Our target is the UPF0102 protein A1D16_02585 from Flavihumibacter, and we began with a 72-residue minibinder. Every structure and binding outcome here was computed; none was measured.

The target sequence: MKNANIRTGSYGEQQAVDYLQQLGHQVLHRNWKYQRREIDIISGYQQVLHFTEVKTRMRQQYGLPENAVHAKKLKNMQAAAAAFLELHPQWKRISFDVLAIDMSGENTEIHYFEDLS

The starting design: MPRVSVRLASDDILDVEYGDATIRFRQDPDDPRLELLGSTADSATATLLEPDIVRFDVTVDGRPRRFTSEIN

The binder laid its last strand alongside a target strand, pairing the backbones of Arg66, Thr68 and Glu70 with the target's Glu114, Tyr112 and Ile110. Binder Met1, Val4 and Phe67 gathered around target Phe113, while binder Ile53 rested against Tyr19, Gln22 and Leu23 on a target helix. Each round modified the best design so far, the parent sequence.

## Round 1: T68S

T68S brought a large predicted gain and was carried forward. Like threonine, serine paired with target Tyr112 and hydrogen-bonded to target Tyr19, but now its backbone bonded to Tyr19 too. Binder Asp52 also gained a hydrogen bond to target Gln22. Removing a methyl group may have let the strand settle closer.

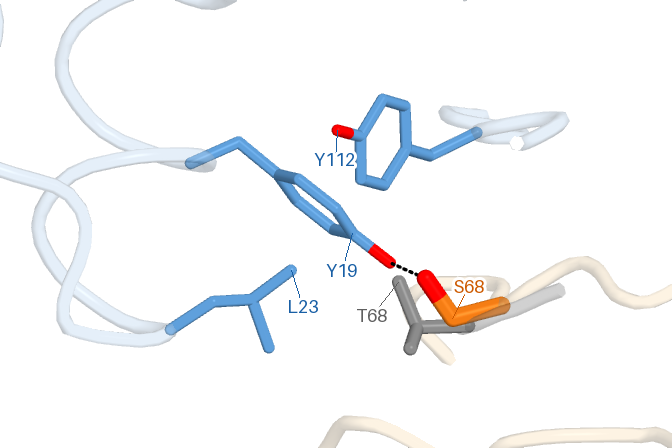
T68S near target Tyr19, Leu23 and Tyr112, with the old side chain gray, the new one orange and target residues blue. Dashes in these pictures mark polar contacts in a single prediction; the text counts only contacts that most of the models share.

## Round 2: R63K

With R63K, the ranking barely moved, and the parent sequence stayed. Neither positively charged side chain, early in the last strand, made lasting contact with the target.

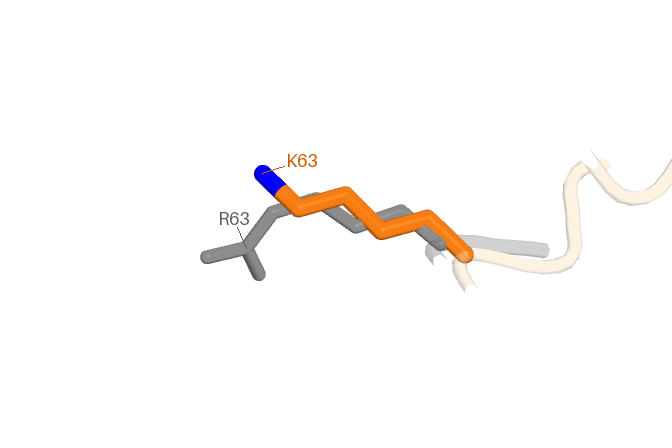
R63K, with no target residue close enough to draw.

## Round 3: M1V

M1V left predicted affinity about level and was not kept. At the binder's tip, the shorter valine still touched target Phe113 but exchanged Val98 for Leu116, apparently an even hydrophobic trade.

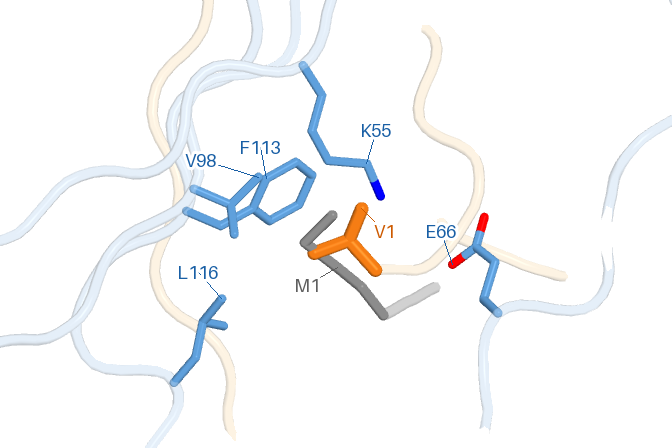
M1V with target Lys55, Glu66, Val98, Phe113 and Leu116.

## Round 4: E50D

Predicted affinity fell sharply with E50D. Glutamate, on the binder's fifth strand, had leaned against target Gln22. The shorter aspartate kept that contact and added a hydrogen bond, while binder Asp52 lost its own bond to Gln22. That exchange hardly explains so large a drop.

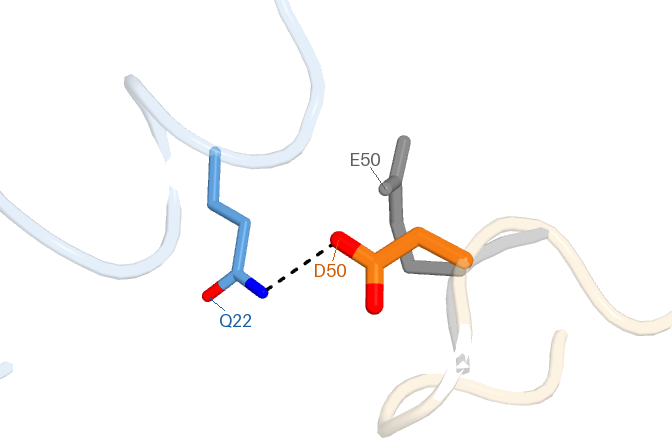
E50D beside target Gln22.

## Round 5: R65Y

R65Y ranked worse. Arginine, in the last strand, had lain against target Leu116, whereas tyrosine found no steady partner. A flexible chain may reach that leucine more easily than a rigid ring.

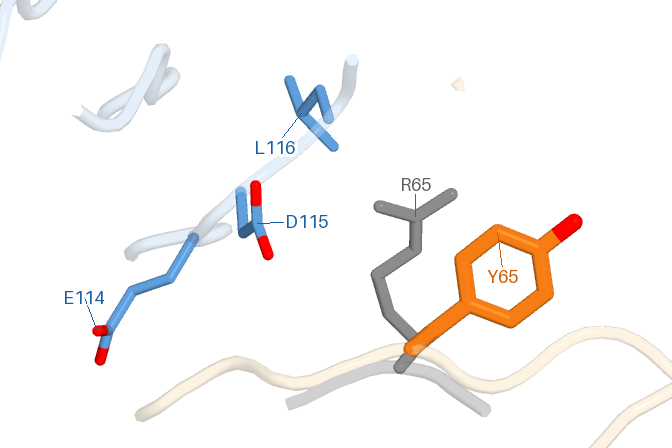
R65Y with target Glu114, Asp115 and Leu116.

## Round 6: E50R

E50R gave a predicted gain and joined the parent sequence. Arginine rested on target Gln22 as glutamate had, and binder Asn72 gained a hydrogen bond to the backbone of target Thr108. The Asp52 bond to Gln22 vanished here too, so its loss alone was unlikely to explain round 4. Length or positive charge may suit position 50.

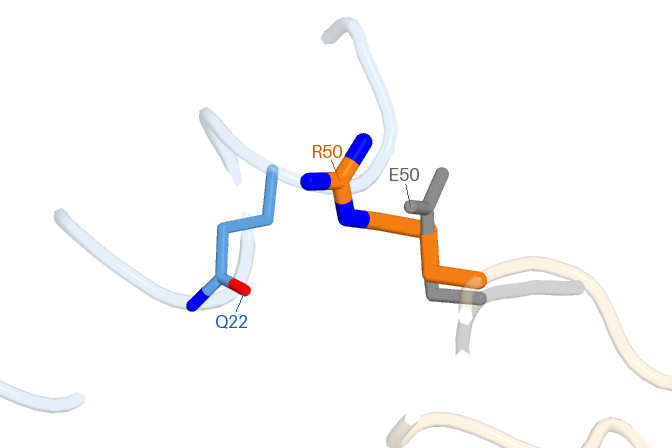
E50R beside target Gln22.

## Round 7: L8P, L48R and D52N

Together, L8P, L48R and D52N ranked better, and all three were carried forward. Strand positions 8 and 48 had no steady target contact before or after. In a binder loop, Asn52 hydrogen-bonded to target Gln22, which aspartate had only grazed, while the Asn72 bond disappeared. An amide can both donate and accept hydrogen bonds, which suits a glutamine partner, but no replacement was tested alone.

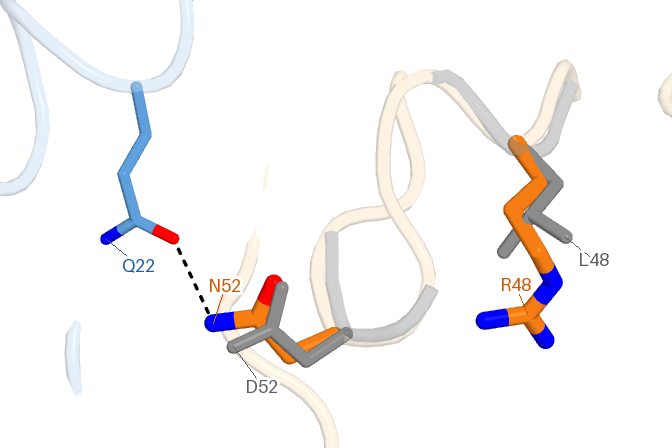
D52N and L48R, with target Gln22.

## Round 8: L49F, S68Q and S69E

Combining L49F, S68Q and S69E produced a large predicted loss. Binder Leu49 had touched target Leu23, both serines had bonded to target Tyr19, and Ser69 also to His111. The variant could not be placed reliably on the target. Three larger side chains may have crowded the interface, though we cannot apportion blame.

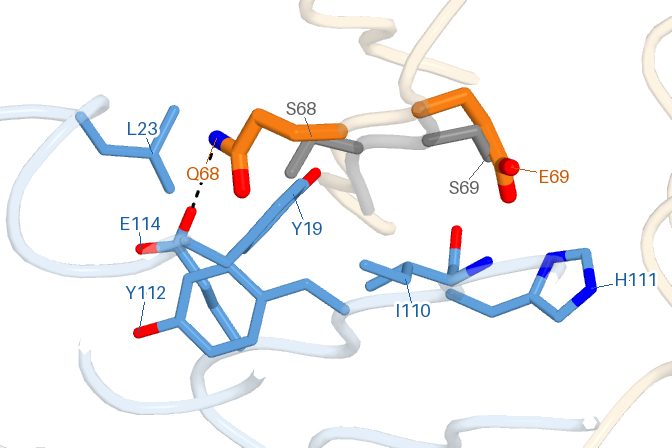
S68Q and S69E with target Tyr19, Leu23, Ile110, His111, Tyr112 and Glu114.

## Round 9: P2L

P2L made no appreciable difference to the ranking and was set aside. Leucine settled on target Phe113, which proline had only brushed, but binder Met1 lost Val98 and Phe113. One greasy side chain seemingly stood in for another.

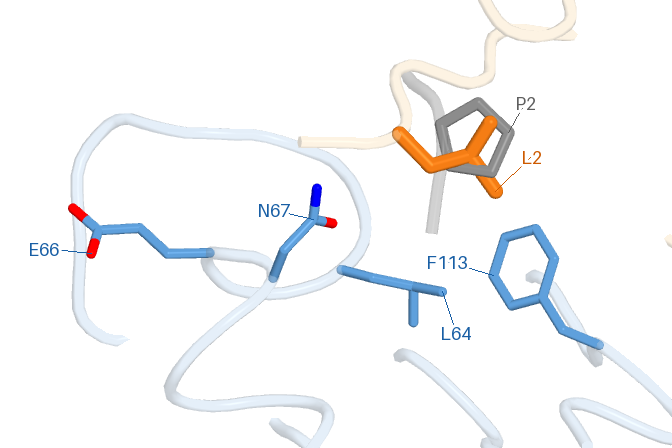
P2L with target Leu64, Glu66, Asn67 and Phe113.

## Round 10: M1L, I53V and R66G

The set M1L, I53V and R66G ranked far worse. Leu1 retained methionine's contacts and added target Leu116. However, Val53 kept only Tyr19 on the target helix, giving up Gln22 and Leu23, and Gly66 lost arginine's backbone pairing and packing with target Glu114. Thinner helix coverage and a floppier strand are both plausible causes.

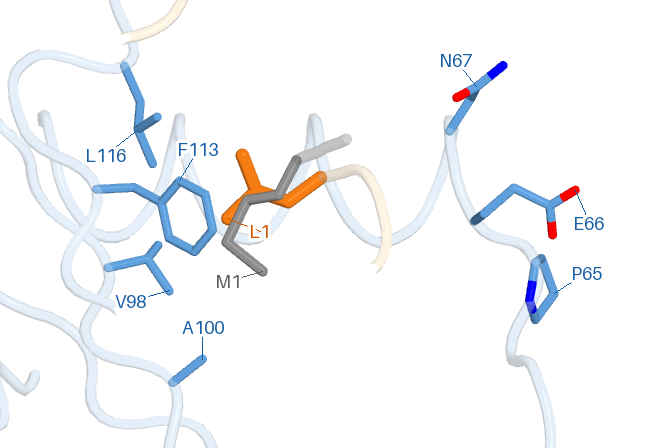
M1L with target Pro65, Glu66, Asn67, Val98, Ala100, Phe113 and Leu116.

## Round 11: L36P

Predicted affinity held steady with L36P, which was not adopted. Neither residue, on the binder's fourth strand, engaged the target.

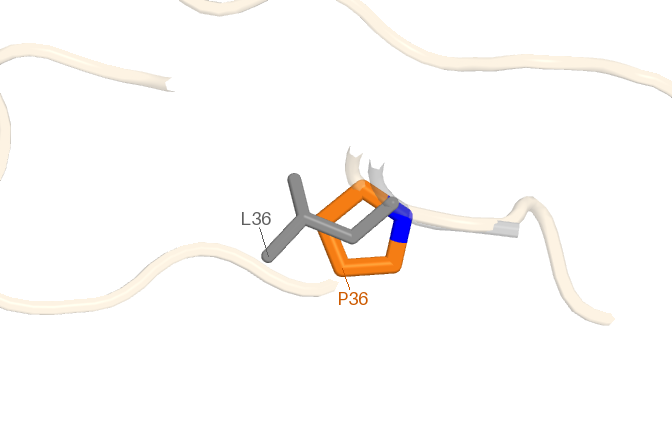
L36P, with no target residue within drawing range.

## Round 12: P2E, R3Q and S69I

With P2E, R3Q and S69I, predicted affinity fell steeply. Positions 2 and 3 lost only glancing contacts. Isoleucine lay against target His111 but gave up Ser69's hydrogen bonds to His111 and Tyr19. Binder Ser68 lost its backbone bond to Tyr19, and Asn52 its bond to Gln22. Disruption of this polar network may have mattered most, although the replacements came together.

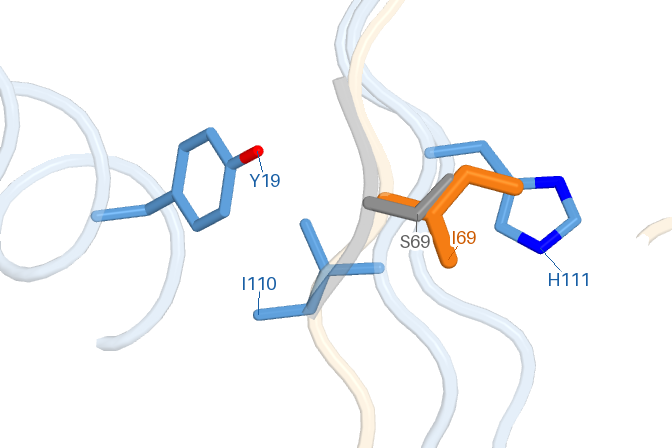
S69I with target Tyr19, Ile110 and His111.

## Round 13: T22P, T47V and R50V

A large predicted loss followed T22P, T47V and R50V. Binder strand positions 22 and 47 made no steady target contact, and Val50, like arginine by then, only skimmed target Gln22. Yet the binder shifted on the target. Proline might have distorted its strand, but the contacts leave the cause open.

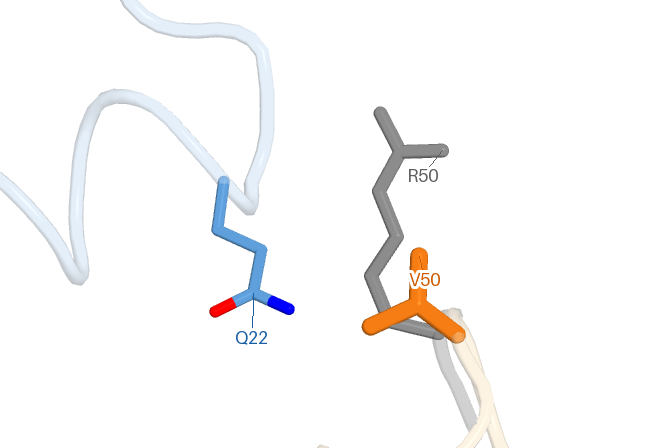
R50V beside target Gln22.

## Round 14: V4I, N52I and F67Y

The variant carrying V4I, N52I and F67Y ranked much worse. Binder Val4 and Phe67 had packed against target Phe113, and Asn52 had bonded to Gln22; now no dependable binding arrangement emerged. Added bulk near Phe113 or the missing amide could have been responsible.

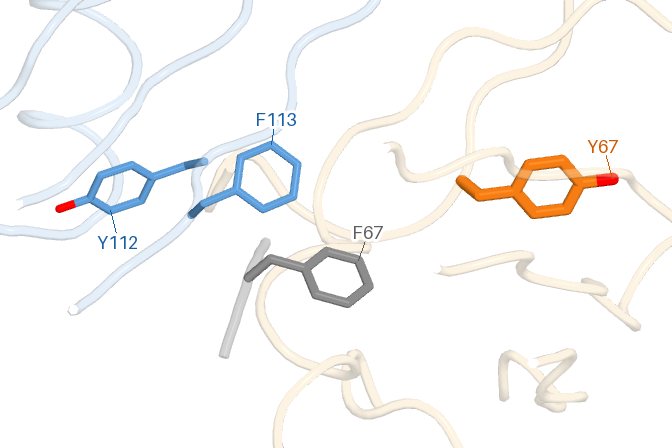
F67Y, laid onto the earlier design's pose, with target Tyr112 and Phe113.

## Round 15: D31N

D31N ranked about even with the parent sequence, which stayed. It removed a charge from a binder loop position that had no stable target contact either way.

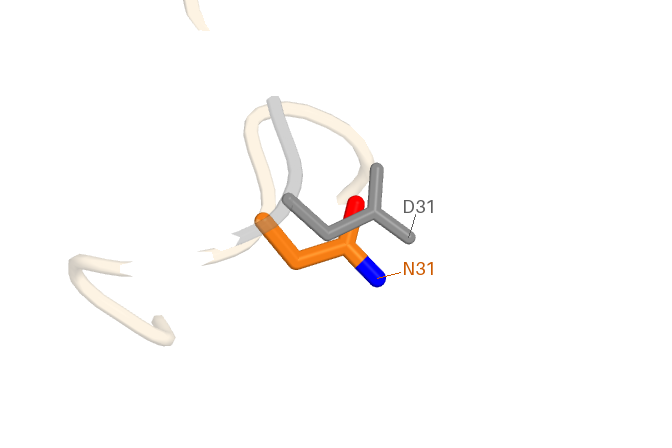
D31N, with no target residue near enough to show.

## Round 16: S69T

For S69T, the result was a predicted loss. Threonine preserved serine's bonds to target Tyr19 and His111 and added one to the backbone of Ile110, but binder Ser68 lost its backbone bond to Tyr19. That was the bond gained in round 1, suggesting that even an extra methyl group can unsettle this stretch.

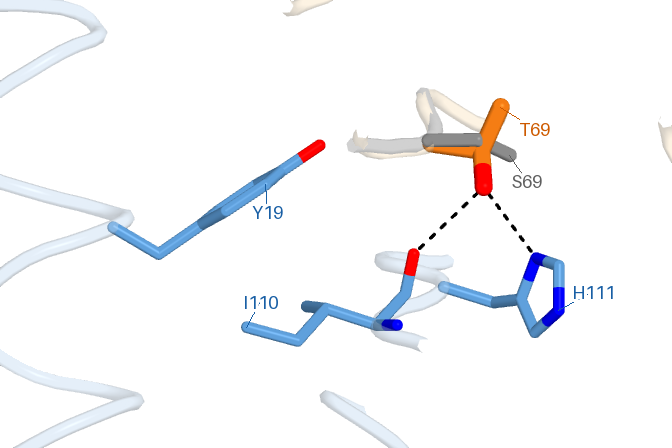
S69T with target Tyr19, Ile110 and His111.

## Round 17: N52Y, I53M and S69H

N52Y, I53M and S69H lowered predicted affinity substantially. Tyr52 lost the bond to target Gln22, while Met53 kept isoleucine's helix contacts. His69 bonded to target Glu109 and merely packed against His111, and Ser68's backbone bond to Tyr19 disappeared again. The pattern fits crowding at position 69 without isolating it.

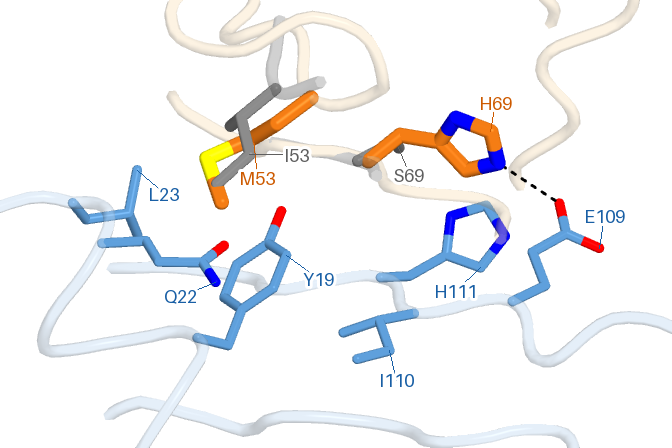
S69H and I53M with target Tyr19, Gln22, Leu23, Glu109, Ile110 and His111.

## What the target wants

The best design came from round 7 and carried L8P, L48R, E50R, D52N and T68S. It ranked far better than the start, with a confidently predicted interface.

Its sequence: MPRVSVRPASDDILDVEYGDATIRFRQDPDDPRLELLGSTADSATATRLRPNIVRFDVTVDGRPRRFSSEIN

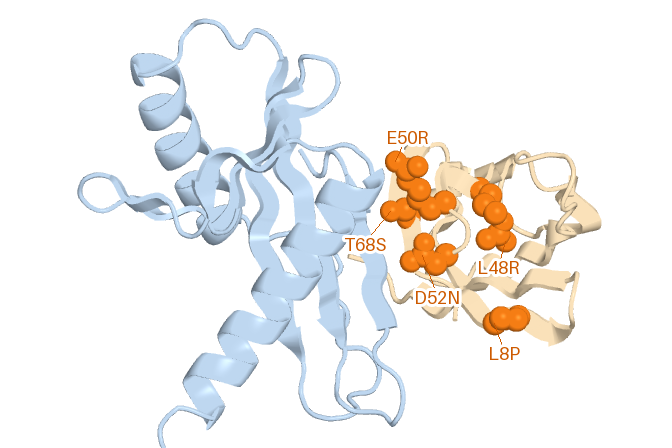
The final complex, with the target pale blue, the binder pale orange and side chains that differ from the start as orange spheres.

The predictions favor a binder strand pairing through positions 66, 68 and 70 with target Glu114, Tyr112 and Ile110. Within it, they prefer small, polar serines at 68 and 69, bonding to target Tyr19 and, from 69, to His111. Threonine ranked worse at either position.

Around target Phe113, the favored design placed hydrophobic Met1, Val4 and Phe67, with some freedom at positions 1 and 2. Against the target helix it offered Leu49 and Ile53 for packing and Asn52 as a polar partner for Gln22, though these were never varied alone. Single replacements supported arginine at 50 and 65.

The predictions argue against aspartate at 50, tyrosine at 65 and anything larger than serine at 68 or 69. More tentatively, they discourage glycine at 66, a shorter side chain at 53 and a hydrophobic one at 52.